# Fitting a minibinder to histidine-containing phosphotransfer protein 1

How does a small protein grip a surface that is both greasy and charged? On histidine-containing phosphotransfer protein 1 from commelinids, this mostly helical site mixes leucine, valine and phenylalanine with acidic and other polar side chains. A binder must cover the nonpolar groups without stranding charges away from water or a partner.

Target sequence: MAAAALTSQLNALVNNMFAMGLLDDQFQQLQMLQDSTAPDFVSEVVTLFCDDGERIICELSRQLEKPNVDFDRVDSYVHQLKGSSASVGAQKVKNTCIQFREFCQQRSRDGCLKTLDLVRTEFYDLRNKFQAMLQLEQQIQACYPKH

Starting binder, 66 residues: MIEEISEEPKKRFDRLVILTALRMNKARKQLDEEEYEKFKEKMKEELFKAYIKFRFAFYKELKEKQ

All structures and binding effects here are computational predictions, with no experimental measurements behind them. Each variant is built on and compared with the running best, initially the starting binder. Edited residues always belong to the binder and, unless noted, sit on its first helix.

## 1. I18W+N25S

Q: I18 packs against target L30, F41 and V45, and N25 hydrogen-bonds to target D52. Does I18W+N25S reduce affinity?

A: Yes, predicted affinity falls sharply, and no reliable binding pose emerges. Tryptophan may be too bulky for this patch, and serine too short to reach D52, but the two effects cannot be separated.

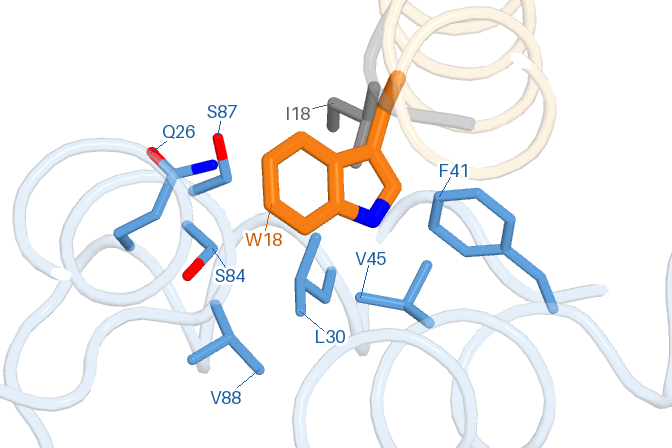
I18W laid onto the earlier pose near target L30, F41 and V45, with the old side chain gray, the new one orange and target residues blue. Throughout, dashed lines are the polar contacts of just the one model drawn; the text counts only contacts that most of the models share.

## 2. K11V+R23L

Q: K11 rests on target L33 and forms a salt bridge with target D35, while R23 pairs with target E44. Is my colleague right that K11V+R23L binds more poorly?

A: Yes, much more poorly, according to the prediction. No dependable pose is found, plausibly because neither replacement can pair with an acid.

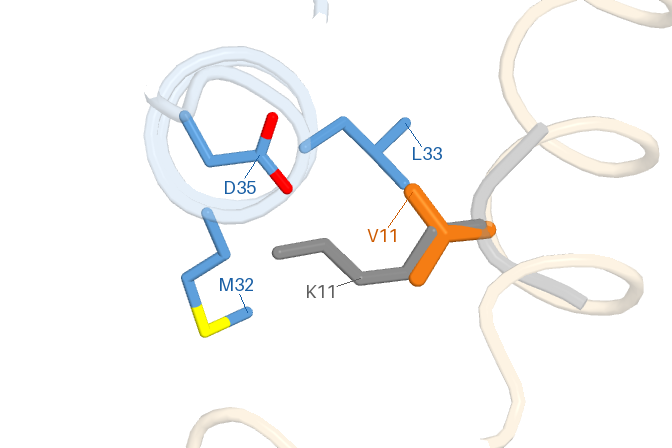
K11V beside target M32, L33 and D35.

## 3. A21K+N25Q

Q: A21 has no stable target contact, and N25 hydrogen-bonds to target D52. Is binding diminished in A21K+N25Q?

A: No, predicted binding is about the same. K21 only grazes target G83 and S87, and Q25, still an amide, keeps the bond to D52. The edits are not kept.

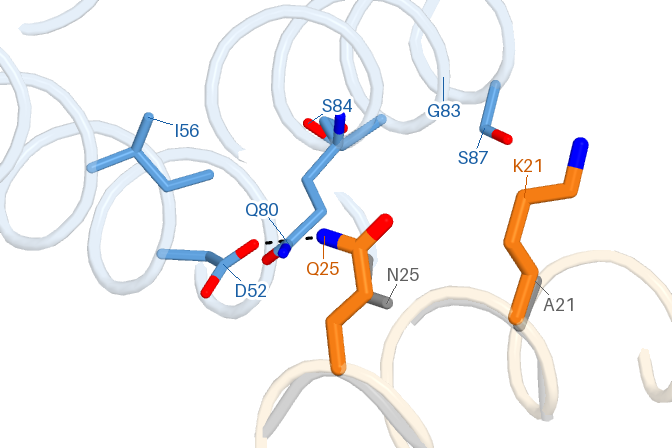
A21K+N25Q near target D52, Q80, G83 and S87.

## 4. E35A

Q: I am thinking about E35A. This glutamate, on the binder's second helix, makes no lasting target contact. Worth it?

A: Not for binding; little change is expected. Alanine also stays clear of the target, which probably explains the indifference. The running best stands.

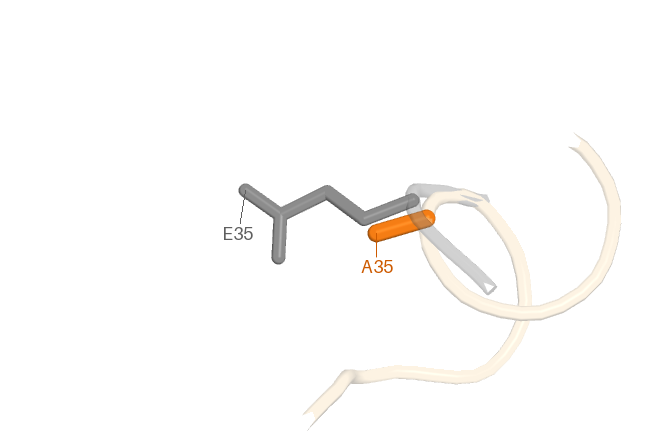
E35A, with no target residue close enough to draw.

## 5. R15W+R23E

Q: R15 packs on target L33, A38 and F41, hydrogen-bonds to the L33 backbone and pairs with target D35. R23 pairs with target E44. Is R15W+R23E an upgrade?

A: No, it is a large predicted downgrade, with no trustworthy pose. Tryptophan cannot replace arginine's charge, and E23 would set one acid against another. Either could be responsible.

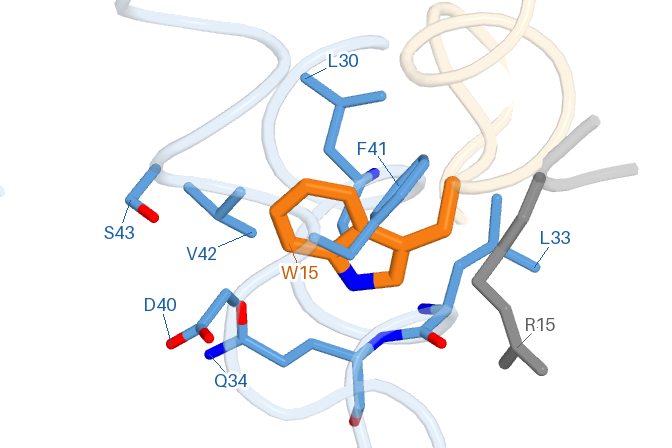
R15W laid onto the earlier pose near target L30, L33 and F41.

## 6. R15H+R23L

Q: The same arginines pair with target D35 and E44. Does R15H+R23L reduce affinity?

A: Yes, computed affinity drops steeply, and the binder's placement is uncertain. Histidine is shorter and mostly neutral, and leucine is uncharged, so both salt bridges are probably lost.

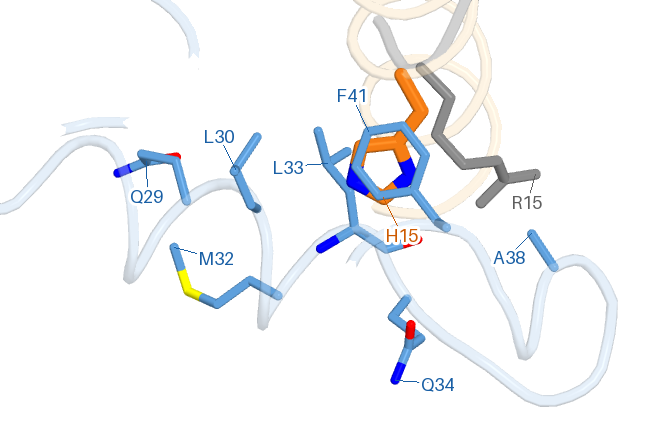
R15H laid onto the earlier pose near target L33, A38 and F41.

## 7. L19I+K29R

Q: L19 packs on target F41 and E44. K29 lies against target R55, a like charge, and against target Y77, to which it hydrogen-bonds. Is it true that L19I+K29R binds more poorly?

A: No, modelled binding is comparable. I19 adds packing on target V45 and L48. R29 trades Y77 for packing on target I56 and a salt bridge with target D52, but remains near R55. Gains and losses may cancel, and neither edit is kept.

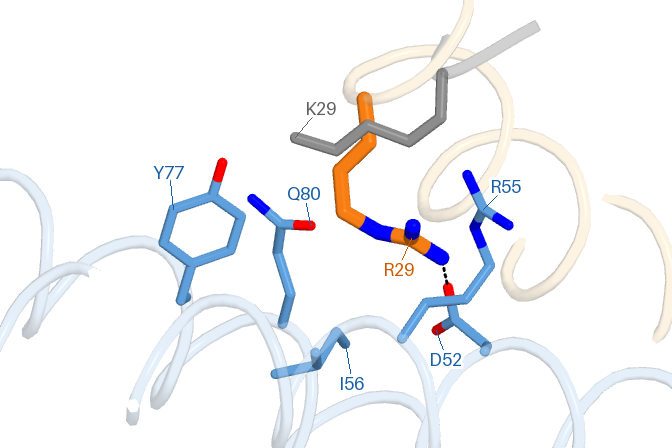
K29R among target D52, R55, I56 and Y77.

## 8. R23K

Q: R23 forms a salt bridge with target E44. Is binding diminished in R23K?

A: Yes, it is predicted to weaken. Lysine keeps the bridge and adds packing on target L48, while binder K29 loses its hydrogen bond to target Y77. Variant 7 tolerates losing that bond, so the contacts offer no clear explanation. Arginine's broad, flat charged group may suit E44 better.

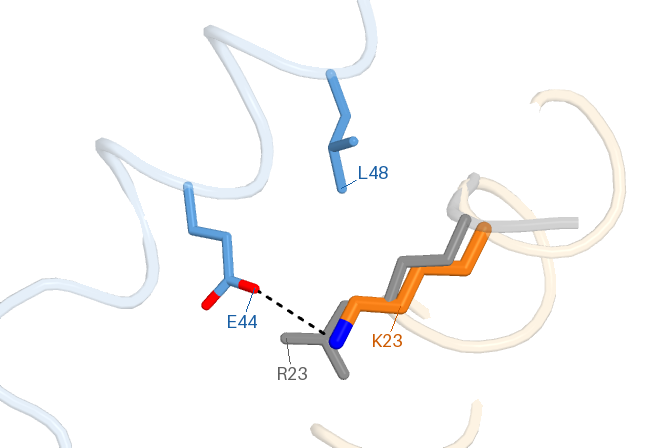
R23K beside target E44 and L48.

## 9. E8D+R15F

Q: E8 hydrogen-bonds to target T37 near the like charge of target D35. R15 pairs with D35 and packs on target L33, A38 and F41. Is E8D+R15F worth trying?

A: Probably not; predicted binding falls heavily, and no convincing pose appears. Phenylalanine offers neither charge nor side-chain hydrogen bonds. Every R15 replacement so far fares badly, though always alongside another edit.

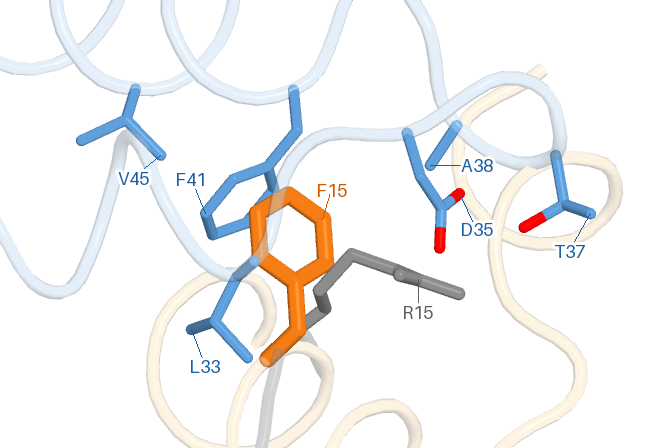
R15F laid onto the earlier pose near target L33, D35, A38 and F41.

## 10. E8Q+L19I

Q: E8 bonds to target T37 beside acidic D35, and L19 rests on target F41 and E44. Is E8Q+L19I an upgrade?

A: No, more of a predicted sidegrade. Q8 sheds the charge but only brushes D35 and T37. I19 again reaches target V45 and L48, and binder K29 loses its bond to target Y77. Extra contacts evidently need not help, and the starting binder remains the running best.

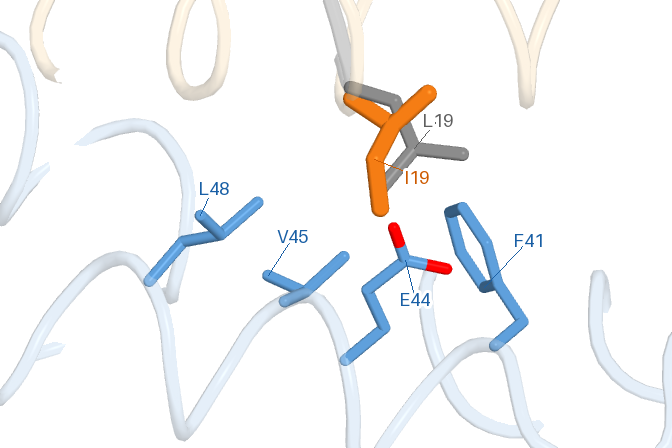
L19I against target F41, E44, V45 and L48.

## 11. E8A+K26I

Q: E8 bonds to target T37 near D35, and K26 scarcely reaches target L48. Does E8A+K26I reduce affinity?

A: No, predicted affinity increases, and this becomes the running best. A8 has no stable contact, while I26 packs on target L48 and D52. Binder K29 gives up its R55 packing and Y77 hydrogen bond, gaining a salt bridge with D52 and a hydrogen bond to target Q80. Less repulsion, better nonpolar cover and the shifted lysine could all contribute.

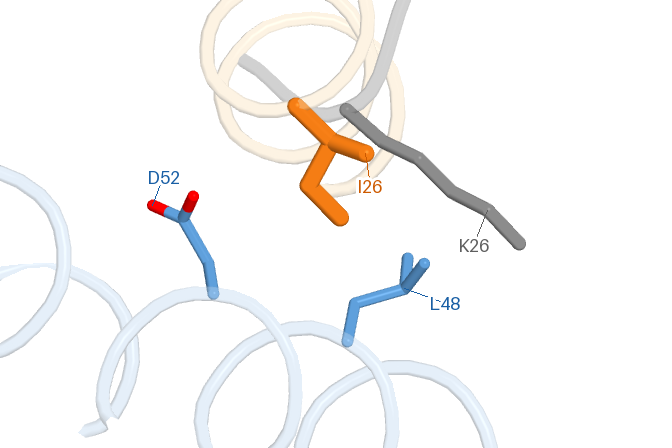
K26I beside target L48 and D52.

## 12. K11R

Q: K11 now hydrogen-bonds to the target's M32 backbone, besides packing on L33 and pairing with D35. My colleague thinks K11R binds more poorly. Does it?

A: No, it is predicted to bind more strongly and becomes the running best. R11 keeps the L33 and D35 contacts but not the M32 bond, and binder L19 loses packing it had acquired on target V45. These changes do not explain the gain; arginine may meet D35 with better geometry.

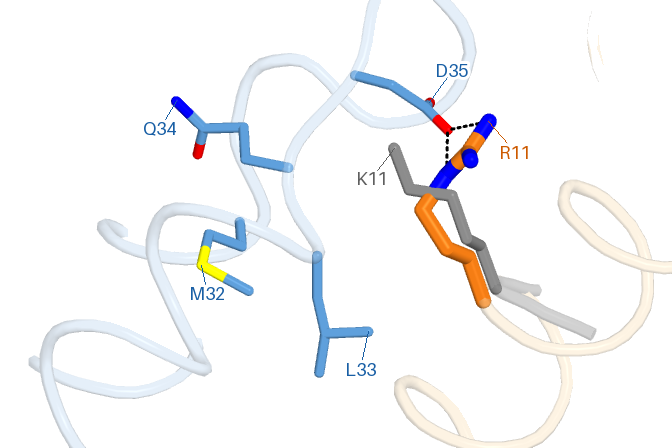
K11R near target M32, L33 and D35.

## 13. R11A+I26A

Q: R11 engages target L33 and D35, and I26 packs on target L48 and D52. Is binding diminished in R11A+I26A?

A: Yes, greatly, in the prediction. A11 merely grazes L33, and A26 hardly reaches D52 or target R55. Binder K29 also loses its bridge to D52. The short side chains probably loosen both ends of the interface.

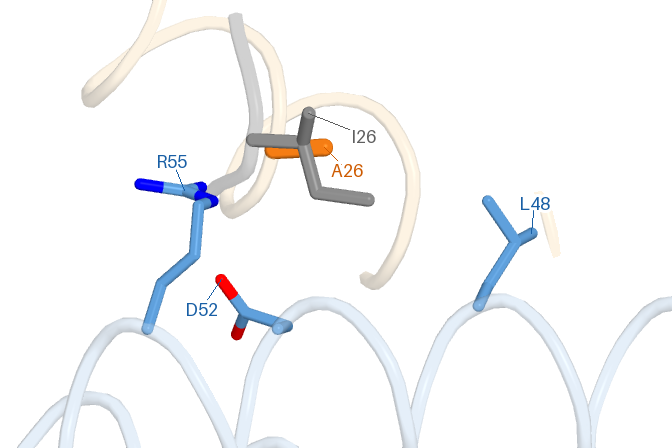
I26A near target L48, D52 and R55.

## 14. Q30I+E35A

Q: Q30 just brushes target R55, and E35, on the second helix, has no lasting target contact. Is Q30I+E35A worth it?

A: Probably not; a large fall in binding is predicted. I30 packs on R55, binder R23 gains packing on target L48, and A35 stays clear. The contacts do not account for the loss. Suspicion falls on a greasy isoleucine beside charged R55, since E35A alone changes little, albeit in the starting binder.

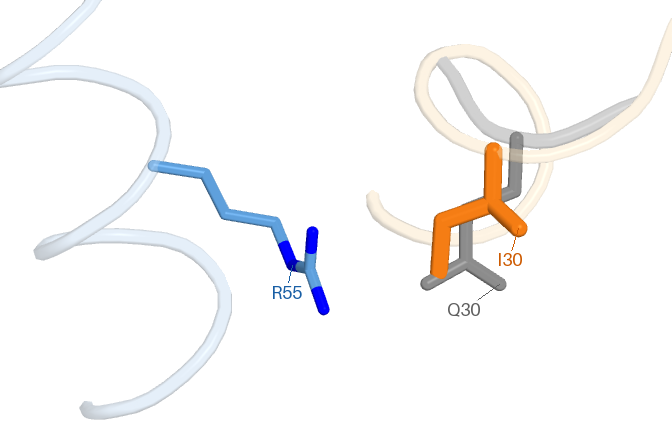
Q30I beside target R55.

## 15. N25Q

Q: In the running best, N25 only lightly touches target D52, Q80 and S84. Is N25Q an upgrade?

A: No, a predicted downgrade. Q25 hydrogen-bonds to D52 and the Q80 backbone and packs on Q80. Binder K29 loses both partners and returns to the like-charged target R55. The longer amide seems to displace K29, which could explain why it is tolerated in variant 3, where K29 has neither bond to lose.

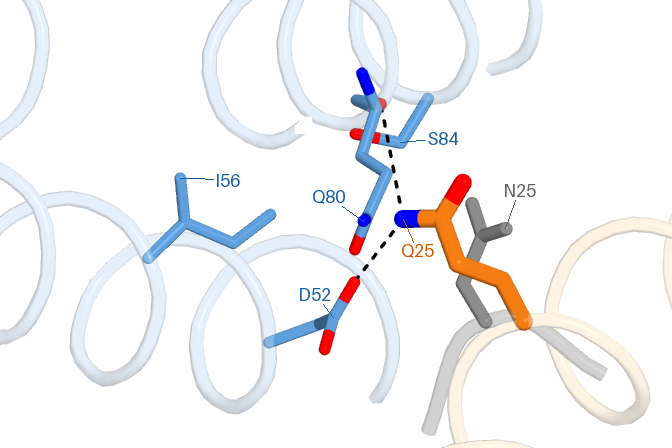
N25Q among target D52, I56, Q80 and S84.

## 16. I26A

Q: I26 packs on target L48 and D52. Does I26A alone reduce affinity?

A: Yes, computed affinity decreases. A26 makes no stable contact, and binder K29 loses its bond to target Q80 and leans on target R55. Isoleucine's bulk probably covers L48 and helps position K29. The loss is smaller than in variant 13, suggesting that R11 matters too.

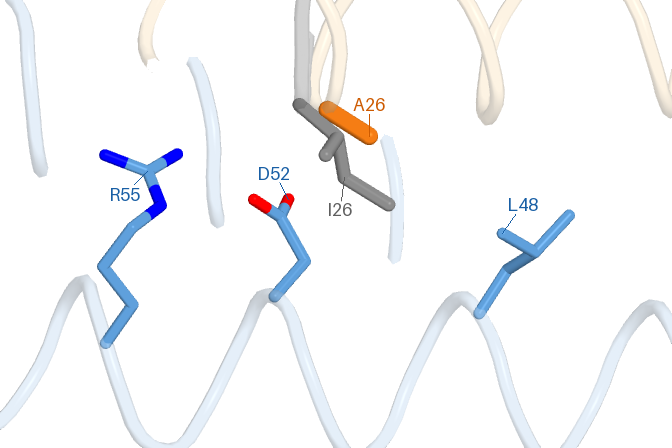
I26A near target L48, D52 and R55.

## The final design

The overall best is variant 12, carrying E8A+K11R+K26I. It is predicted to bind far better than the start, with a confidently modelled interface.

Final sequence: MIEEISEAPKRRFDRLVILTALRMNIARKQLDEEEYEKFKEKMKEELFKAYIKFRFAFYKELKEKQ

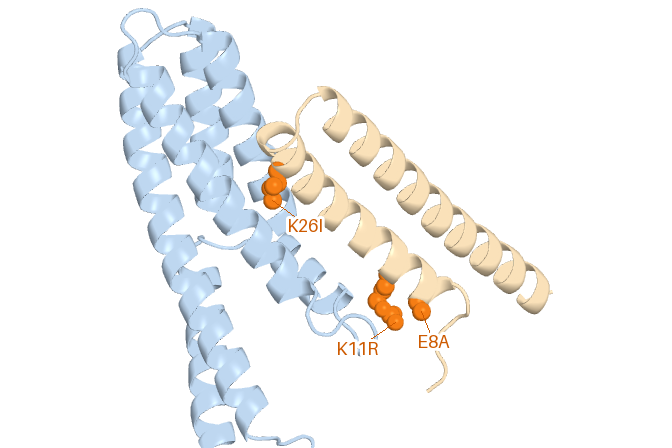
The final complex, with the target pale blue, the binder pale orange and side chains that differ from the start as orange spheres.

## What this target wants

The predictions favor a helix with a nonpolar stripe edged by positive charges. Binder I18, L19, L22 and I26 cover target L30, F41, V45 and L48, so medium-sized aliphatic side chains appear to suit the stripe, although L22 is never varied.

Binder R11 and R15 pair with target D35 and, with binder D14, pack on target L33. Binder R23 pairs with target E44, and arginine is favored over lysine at both 11 and 23. Binder K29 appears best placed when bonding to target D52 and Q80, with the short N25 leaving it room. Position 8 can do without its acid.

The predictions argue against removing those positive charges, shrinking I26 or lengthening N25 once K29 holds D52 and Q80. Tryptophan at 18 and isoleucine at 30 are also suspect, though each is tried only alongside another edit.